# Mutational analysis of a nanobody designed against a Corynebacterium A/B barrel protein

The target was a stress-response A/B barrel domain-containing protein from Corynebacterium, and the sequence used may represent a single domain of it. The binding site was a largely helical surface where prolines and other nonpolar residues lay among lysines and polar groups.

Target sequence: MIRHVLMIRWKDSFTDDIRSKWVDGLEKLEANIPGLLKLIHGHDILKTEKSWDHVIIADFTSTEAIAVYNTHPLHEAIKPYSLPNAEEIAYVDFELP

Starting nanobody (VHH) sequence: EVQLLESGGGEVQPGGSLRLSCAASGSISSIFAMSWYRQAPGKQREWVSTINDDGGTAYAESVKGRFTISRDNAKNTLYLQMSSLRAEDTAVYYCARVDVDEDDDDLLEVYWGQGTLVTVKP

Co-folded model of the target and the binder:
């Protein structure tokens, strides 16, 4: 089982209206993408100089499931909300015991 | 059930333009998003562009500024306007459509077209 951890820093163009639509779409992915076992996310609460703005944590059956997820039409469906408004994205993928 | 039919592919010179269409037919329900993908010979399928229900768009970096996605809801048709075409754009182009399930609005249905070939000649 593989855990994907993704952090995002947003541009000022990521407004509350866009966030709401992005969150609604993001929360549909778990039920609709094969091999995606769990998806949780949240905004940062400490807001320090080193803090990022948002985290996504997703668990996958395999690395093949991650490849399916990364190009899946549902994952791509929410990119118009996030991709133009993201300043920086970082991620790590690791195997769970 | 939804069927998707791509058209508008063909041969073009470098720097040329083409407009791809993807017509949806059958049991059309509420759209969630539509996308273009492409697959060059010997390569994996890659995402090109998406337009969502609100009209928001996103593009792969390799096509940004050259390709424009749009749709006509009255005709249930997705478009990809391609300009400044390069040899690297040679691929079979596929459309994908995501609809909201008729019975459960938390579930989504994905449909794929058969593809249309775009060839950019030297």
């Amino acid at each position: 089982m593989i855990r994907h951890v993704l952090m995002i820093r947003w541009k000022d163009s990521f407004t509350d209206d866009i966030r709401s639509k992005w969150v609604d779409g993001l929360e549909k992915l778990e039920a609709n993408i094969p091999g995606l076992l769990k998806l949780i996310h949240g905004h940062d609460i400490l807001k320090t100089e080193k803090s990022w703005d948002h985290v996504i944590i997703a668990d996958f059956t395999s690395t093949e499931a991650i490849a399916v997820y990364n190009t899946h039409p549902l994952h791509e469906a929410i990119k118009p909300y996030s991709l133009p408004n993201a300043e920086e994205i970082a991620y790590v993928d690791f195997e769970l015991p | 059930e939804v069927q998707l039919l791509e058209s508008g592919g063909g041969e073009v010179q470098p720097g040329g333009s083409l407009r791809l269409s993807c017509a949806a037919s059958g049991s059309i329900s509420s759209i969630f998003a539509m996308s273009w993908y492409r697959q060059a010979p010997g390569k994996q399928r890659e995402w090109v562009s998406t337009i969502n229900d609100d009209g928001g768009t996103a593009y792969a970096e390799s096509v940004k500024g050259r390709f424009t996605i749009s749709r006509d809801n009255a005709k249930n048709t997705l478009y990809l306007q391609m300009s400044s075409l390069r040899a690297e754009d040679t691929a079979v182009y596929y459309c994908a459509r995501v609809d909201v399930d008729e019975d459960d609005d938390d579930l989504l249905e994905v449909y794929w077209g058969q593809g249309t070939l775009v060839t950019v000649k030297p």

All structures, and all judgments of stronger, weaker or unchanged binding, were computed rather than measured. Numbering is sequential along each chain and follows no antibody scheme. Residues belong to the binder unless assigned to the target.

In the starting model, CDR1 rested on target Lys28 and Ala77, CDR2 lay around target Pro80 and Tyr81, and CDR3 met target Lys28, Asn32, Pro73 and Leu74. Framework residues Tyr37, Trp47 and Trp112 also made contact. Each mutant was built from and compared with the incumbent, the best design up to that point.

## 1. p.Gly56Tyr/p.Thr57Ile/p.Leu107Arg

In CDR2, Gly56 grazed target Pro80, and Thr57 grazed target Pro80 and Pro84. Leu107 in CDR3 lightly touched target Ala31 and Asn32. The mutant outperformed the start in silico and became the incumbent. Tyr56 packed against target Ile18, Pro80 and Tyr81, while Ile57 and Arg107 stayed peripheral. Covering nonpolar surface that glycine left open may have helped, although no swap was isolated.

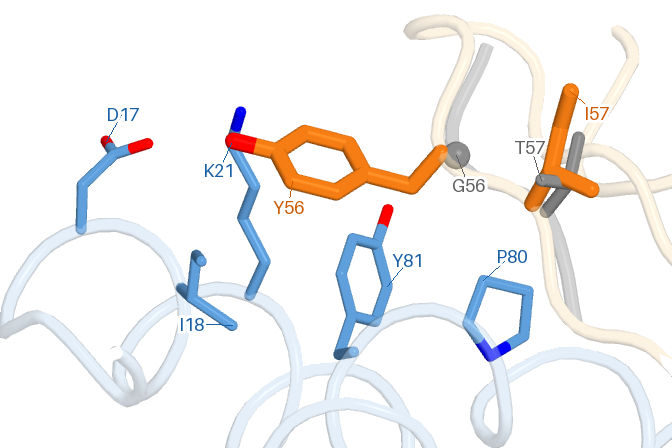
The p.Gly56Tyr/p.Thr57Ile swaps near target Ile18, Pro80 and Tyr81, with old side chains gray, new ones orange and target residues blue. In every panel, a dashed line is a polar contact in that particular model; the text counts only contacts that most of the models share.

## 2. p.Ala33Gly/p.Asp106Tyr/p.Leu108Ile/p.Val110Met

Ala33 in CDR1 rested on target Ala77. In CDR3, Asp106 formed a salt bridge with target Lys28, Leu108 contacted target Lys28, Asn32 and Leu74, and Val110 covered target Pro73 and Leu74. Predicted binding was far weaker. The complex could not be modelled reliably, leaving the cause unresolved.

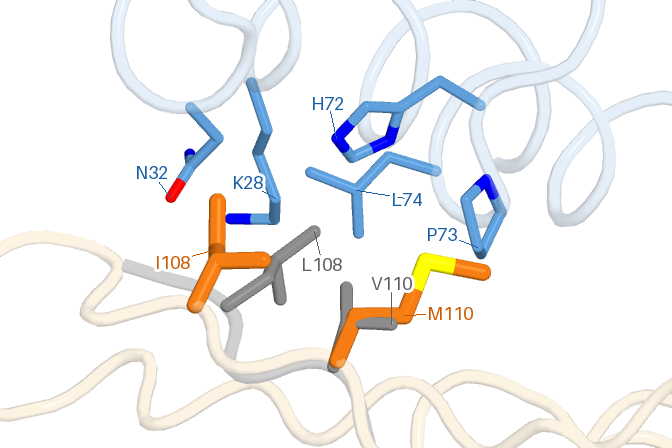
The p.Leu108Ile/p.Val110Met swaps overlaid on the incumbent's pose, near target Asn32, Pro73 and Leu74.

## 3. p.Tyr56Leu/p.Asp106Tyr/p.Arg107Thr/p.Val110Ser

Tyr56 lay against target Ile18, Pro80 and Tyr81, Asp106 paired with target Lys28, Arg107 brushed target Asn32, and Val110 covered target Pro73 and Leu74. This mutant ranked lower. Leu56 no longer reached target Ile18, Tyr106 lacked the salt bridge, and Ser110 lost target Leu74. Several modest losses may have added up.

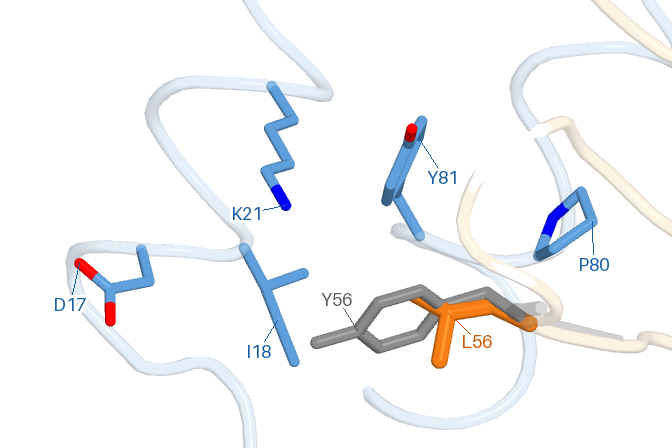
The p.Tyr56Leu swap beside target Ile18, Pro80 and Tyr81.

## 4. p.Tyr56Trp/p.Ile57Leu/p.Asp106Gly/p.Arg107Glu

Tyr56 occupied the patch formed by target Ile18, Pro80 and Tyr81, while Ile57 and Arg107 were marginal. Besides its salt bridge, Asp106 made a backbone hydrogen bond to target Asn32. The swaps were predicted to weaken binding. Trp56 kept the packing partners of tyrosine, but Gly106 and Glu107 had no stable contact, and Asp105 and Leu108 lost backbone hydrogen bonds to the target. Glycine's flexibility may have loosened this stretch of CDR3.

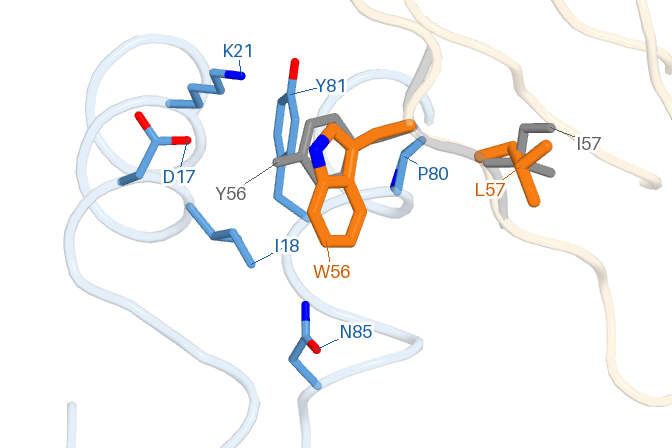
The p.Tyr56Trp/p.Ile57Leu swaps with target Ile18, Pro80 and Tyr81.

## 5. p.Asn52Asp/p.Tyr56Leu/p.Asp106Ser

Asn52 in CDR2 hydrogen-bonded to target Tyr81 and the backbone of target Ala77. Tyr56 covered its nonpolar patch, and Asp106 paired with target Lys28. The mutant underperformed by a wide margin in silico. Asp52 gained a salt bridge with target Lys21 but lost the backbone bond, Leu56 retained only target Tyr81, and Asp54 lost its hydrogen bond to that residue. A second carboxylate near Asp54 may have upset the local polar network.

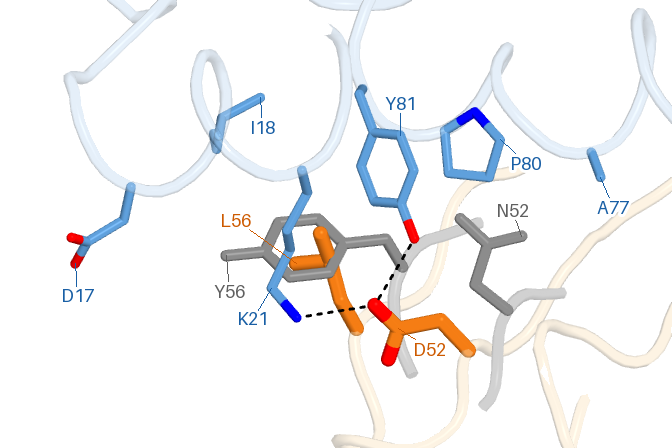
The p.Asn52Asp/p.Tyr56Leu swaps near target Lys21, Ala77 and Tyr81.

## 6. p.Ala33Met/p.Leu108Gln/p.Val110Leu

Ala33 sat on target Ala77, Leu108 spanned target Lys28, Asn32 and Leu74, and Val110 met target Pro73 and Leu74. The combination was predicted to diminish binding sharply. The nanobody shifted, with Met33 extending to target Pro80 and Tyr81, Gln108 keeping only target Leu74, and Leu110 only target Pro73. A long side chain in alanine's place may have displaced the binder, though the CDR3 swaps could also have been responsible.

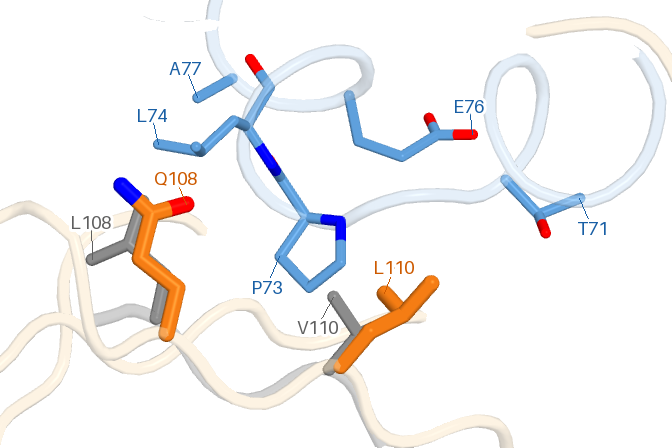
The p.Leu108Gln/p.Val110Leu swaps near target Pro73 and Leu74, with the incumbent overlaid on the mutant's pose.

## 7. p.Asn52Thr/p.Asp101Gly

Asn52 packed against target Pro80 and Tyr81 and hydrogen-bonded to target Ala77 and Tyr81, whereas Asp101 in CDR3 had no persistent contact. Predicted binding was stronger, and both swaps were carried forward in the new incumbent. Thr52 kept the packing without the hydrogen bonds, Thr50 gained contact with target Ala77, and Gly101 stayed unengaged. These contacts did not clearly explain the gain.

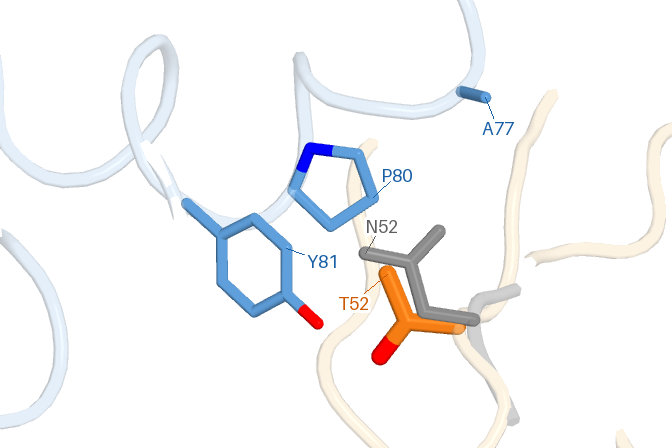
The p.Asn52Thr swap beside target Ala77, Pro80 and Tyr81.

## 8. p.Thr50Phe/p.Tyr56Ile/p.Leu108His

Thr50 in CDR2 sat against target Ala77 and Pro80. Tyr56 now touched target Lys21 as well as its earlier partners, and Leu108 spanned target Lys28, Asn32 and Leu74. The mutant ranked far lower. No dependable binding geometry emerged, so crowding of the target helix by Phe50 was only a conjecture.

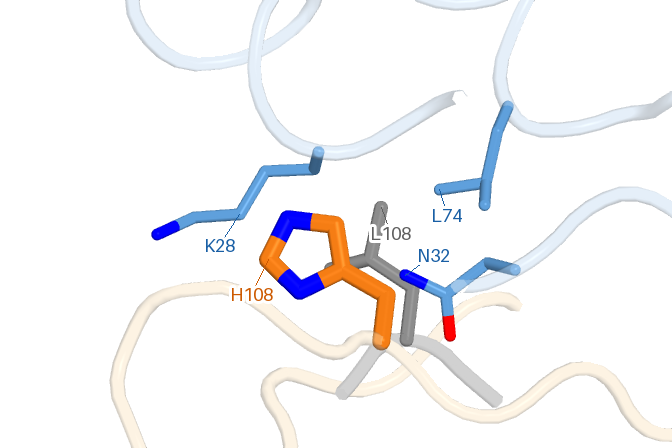
The p.Leu108His swap with target Lys28, Asn32 and Leu74.

## 9. p.Tyr56Ile/p.Leu108Ile

Tyr56 contacted target Ile18, Lys21, Pro80 and Tyr81, and Leu108 contacted target Lys28, Asn32 and Leu74. Predicted binding was essentially unchanged, and the incumbent was retained. Ile56 kept target Pro80 and Tyr81, while Ile108 kept target Asn32 and Leu74 along with its backbone hydrogen bond. These contacts apparently sufficed, which pointed to Phe50 or His108 as the liability in mutant 8.

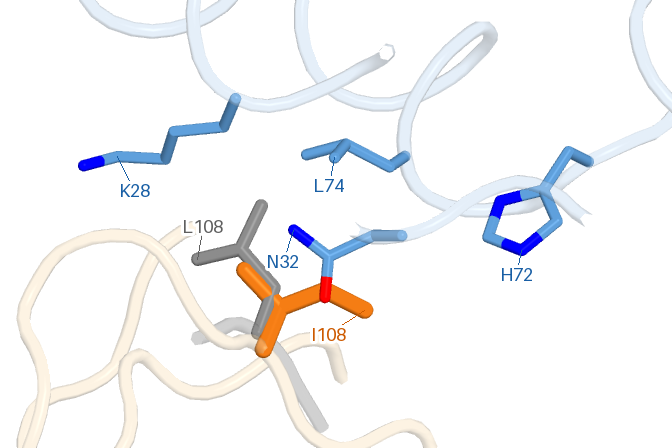
The p.Leu108Ile swap near target Lys28, Asn32 and Leu74.

## 10. p.Asp54Glu/p.Tyr56Ala

Asp54 in CDR2 formed a salt bridge with target Lys21 and a hydrogen bond to target Tyr81, both of which Tyr56 also touched. The pair underperformed the incumbent in silico. Glu54 kept the salt bridge but lost target Tyr81, which bonded to Thr52 instead, and Ala56 reached only target Pro80 and Tyr81. The longer acid may have been poorly placed to serve both partners.

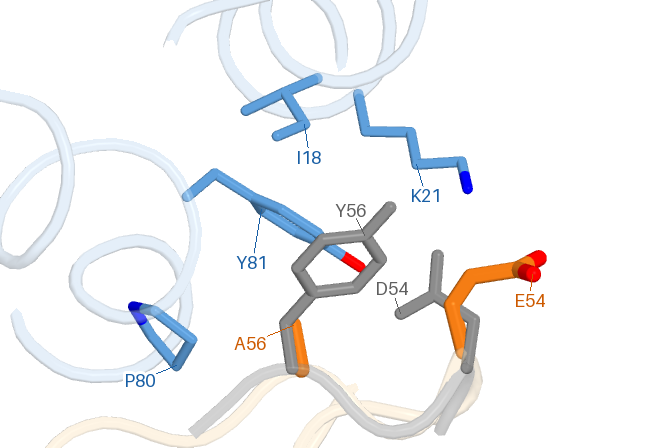
The p.Asp54Glu/p.Tyr56Ala swaps beside target Lys21, Pro80 and Tyr81.

## 11. p.Tyr56Ala/p.Ile57Thr/p.Asp106Asn

Tyr56 covered target Ile18, Lys21, Pro80 and Tyr81, Ile57 skimmed target Pro80 and Pro84, and Asp106 engaged target Lys28 and Asn32. The mutant ranked about level with the incumbent and was not adopted. Ala56 again held target Pro80 and Tyr81, and Asn106 kept the backbone bond to target Asn32 without the salt bridge. Neither the ring at 56 nor the charge at 106 seemed essential, making Glu54 the likelier cause in mutant 10.

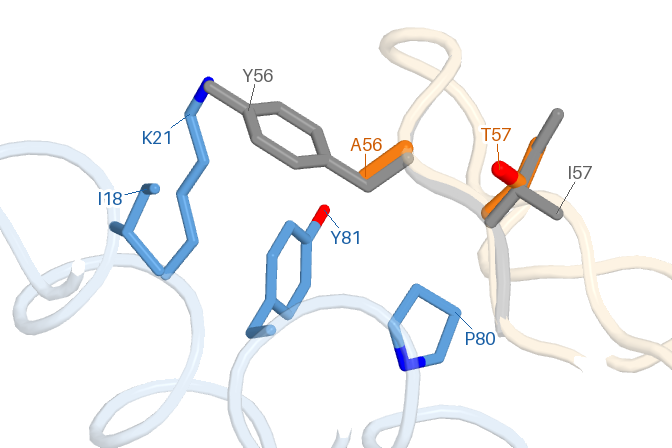
The p.Tyr56Ala/p.Ile57Thr swaps with target Ile18, Pro80 and Tyr81.

## 12. p.Thr50Phe/p.Asp105Pro/p.Arg107Lys/p.Val110Trp

Thr50 rested on target Ala77 and Pro80. In CDR3, the Asp105 backbone bonded to target Lys28, Arg107 brushed target Asn32, and Val110 covered target Pro73 and Leu74. The swaps were predicted to weaken binding greatly, and the nanobody could not be placed with confidence. Phe50 was again a suspect, but a rigid proline or bulky tryptophan in CDR3 may have contributed.

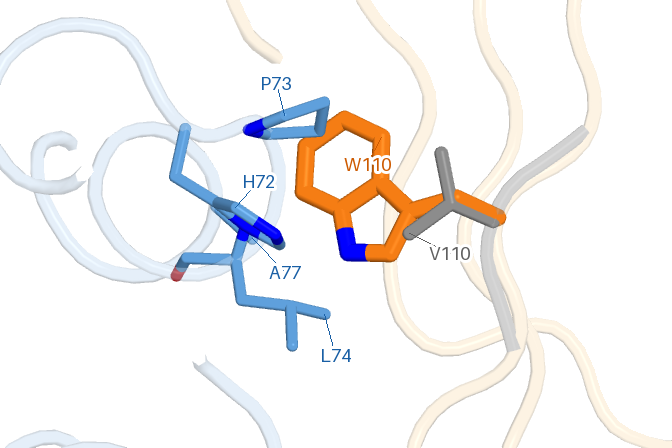
The p.Val110Trp swap overlaid on the incumbent's pose, near target His72, Pro73 and Leu74.

## 13. p.Phe32Asn/p.Val98Leu/p.Asp106Tyr

Phe32 in CDR1 lay on target Ala77 and Ile78, Val98 in CDR3 met target Pro73 and Leu74, and Asp106 engaged target Lys28 and Asn32. Predicted binding was weaker. Asn32 only grazed target Ala77, and Leu98 lost target Pro73. Tyr106 leaned on target Lys28, but neither it nor Leu108 retained a backbone bond to target Asn32. Reduced nonpolar cover and looser CDR3 anchoring were both plausible causes.

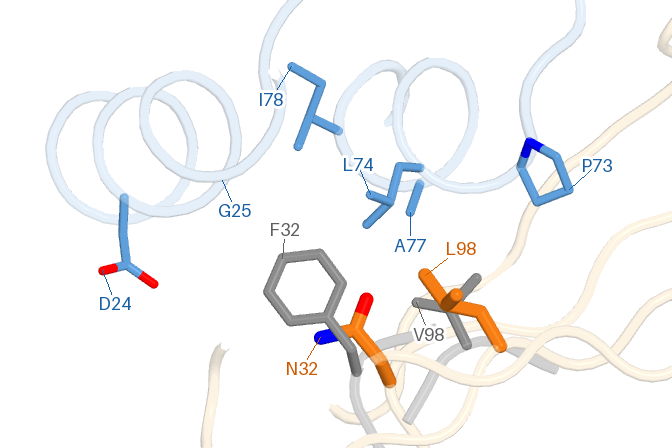
The p.Phe32Asn/p.Val98Leu swaps near target Pro73, Leu74, Ala77 and Ile78.

## 14. p.Thr50Leu/p.Tyr56Glu

Thr50 contacted target Ala77 and Pro80, and Tyr56 covered target Ile18, Lys21, Pro80 and Tyr81. The mutant ranked much lower. Leu50 added target Glu76, but Ala33 lost target Ala77, and Glu56 held only target Tyr81. Extra bulk at 50, a charge on the mostly nonpolar patch at 56, or both could explain the drop.

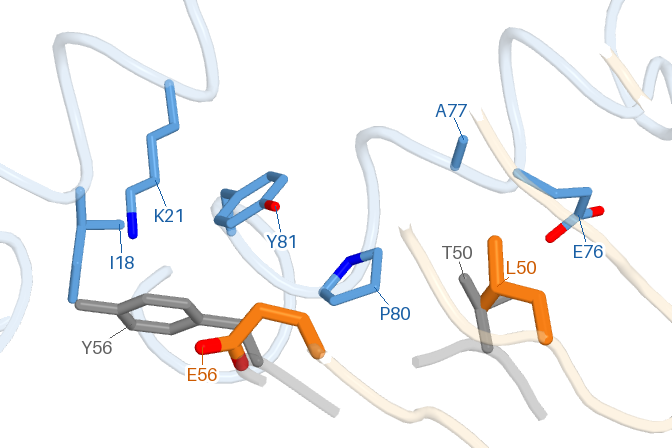
The p.Thr50Leu/p.Tyr56Glu swaps with target Glu76, Ala77, Pro80 and Tyr81.

## 15. p.Thr50Tyr/p.Asp105Arg/p.Arg107Gln/p.Val110Ile

Thr50 faced target Ala77 and Pro80, and Val110 faced target Pro73 and Leu74. Asp105 bonded through its backbone to target Lys28, and Arg107 grazed target Asn32. In silico, the mutant underperformed severely and gave no trustworthy pose. Every mutant that enlarged Thr50 had ranked far lower, suggesting limited room there, although each carried other swaps.

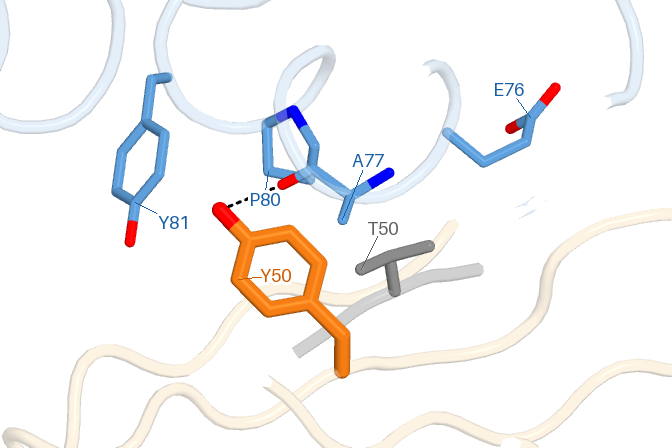
The p.Thr50Tyr swap beside target Glu76, Ala77 and Pro80.

## 16. p.Ala58Tyr/p.Val110Thr

Ala58 in CDR2 touched target Lys79, Pro80 and Pro84, and Val110 touched target Pro73 and Leu74. The pair was predicted to diminish binding substantially. Tyr58 reached target Leu83, but framework Trp47 lost target Lys79 and Leu83, and Thr110 lost target Leu74. The new ring may have competed with Trp47 for the same surface while the more polar threonine reduced CDR3 packing.

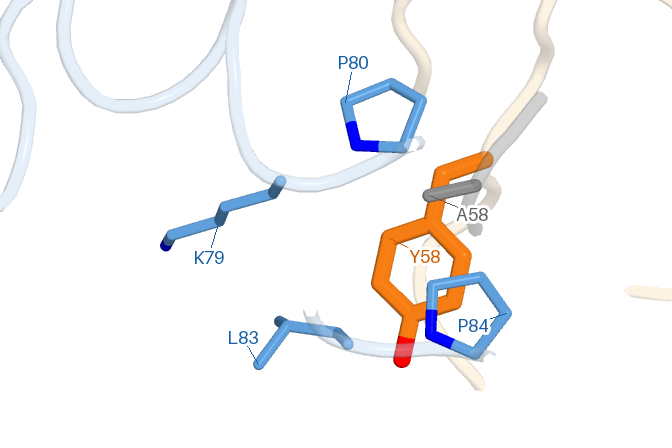
The p.Ala58Tyr swap near target Lys79, Pro80, Leu83 and Pro84.

## 17. p.Tyr56Phe/p.Asp105Tyr/p.Leu108Tyr/p.Val110Phe

Tyr56 covered target Ile18, Lys21, Pro80 and Tyr81, and the Asp105 backbone bonded to target Lys28. Leu108 spanned target Lys28, Asn32 and Leu74, and Val110 met target Pro73 and Leu74. The swaps were predicted to boost binding, and the mutant became the incumbent.

Phe56 kept all but target Lys21, Tyr105 only skimmed target Lys28, Tyr108 preserved leucine's contacts, and Phe110 added target His72. Arg107 gained a hydrogen bond to the backbone of target Ala31. Flat rings at 108 and 110 may have fitted this surface better, but no single swap could be credited.

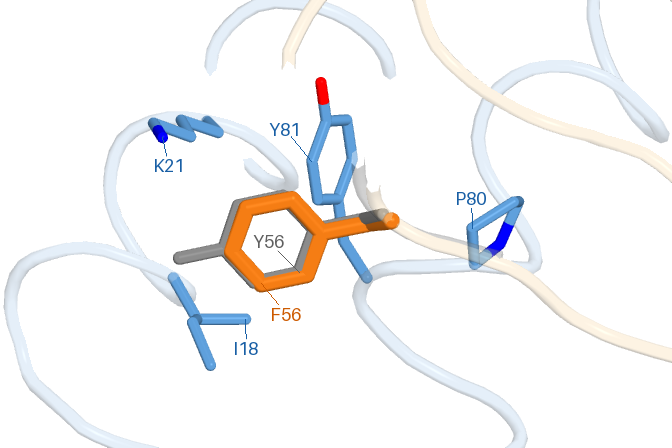
The p.Tyr56Phe swap with target Ile18, Lys21, Pro80 and Tyr81.

## Resulting design and target preferences

Mutant 17 was the best design overall, combining swaps from mutants 1, 7 and 17. It ranked far higher than the start, and its interface was predicted with confidence.

Final sequence: EVQLLESGGGEVQPGGSLRLSCAASGSISSIFAMSWYRQAPGKQREWVSTITDDGFIAYAESVKGRFTISRDNAKNTLYLQMSSLRAEDTAVYYCARVDVGEDDYDRYEFYWGQGTLVTVKP

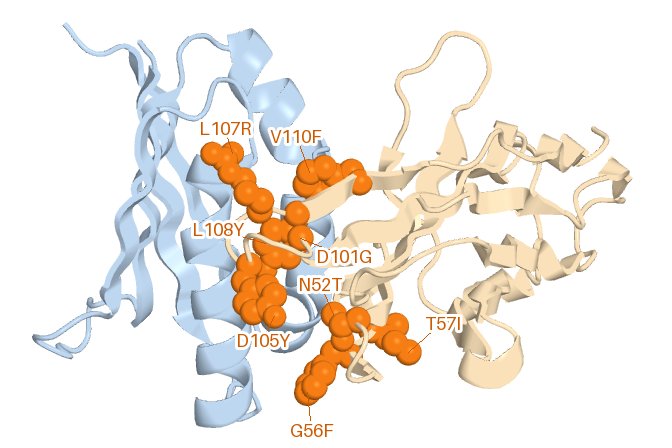
The final complex, with the target pale blue, the binder pale orange and side chains that differ from the start as orange spheres.

The predictions favored compact binder residues against target Ala77 and Pro80, namely Ala33, Thr50, Thr52 and Ala58, flanked by the aromatic Phe32 and Trp47. At 54 they favored aspartate, which engaged both target Lys21 and Tyr81. Position 56 appeared to need an uncharged side chain touching target Pro80 and Tyr81. Aromatic rings there also reached target Ile18, but isoleucine and alanine were tolerated.

In CDR3, the predictions favored backbone hydrogen bonds from positions 106 and 108 to target Asn32, with aspartate or asparagine at 106 and leucine, isoleucine or tyrosine at 108. The salt bridge to target Lys28 seemed dispensable and was absent from the final model. Valine or phenylalanine at 110 suited target Pro73 and Leu74, whereas every other residue tried there occurred in a lower-ranked mutant.

Because swaps always came in groups, the cautions remain inferences. The predictions disfavored added bulk at 33, 50 or 58, an acid at 52 or 56, a longer acid at 54, small polar residues at 32 or 110, and glycine, serine or tyrosine at 106.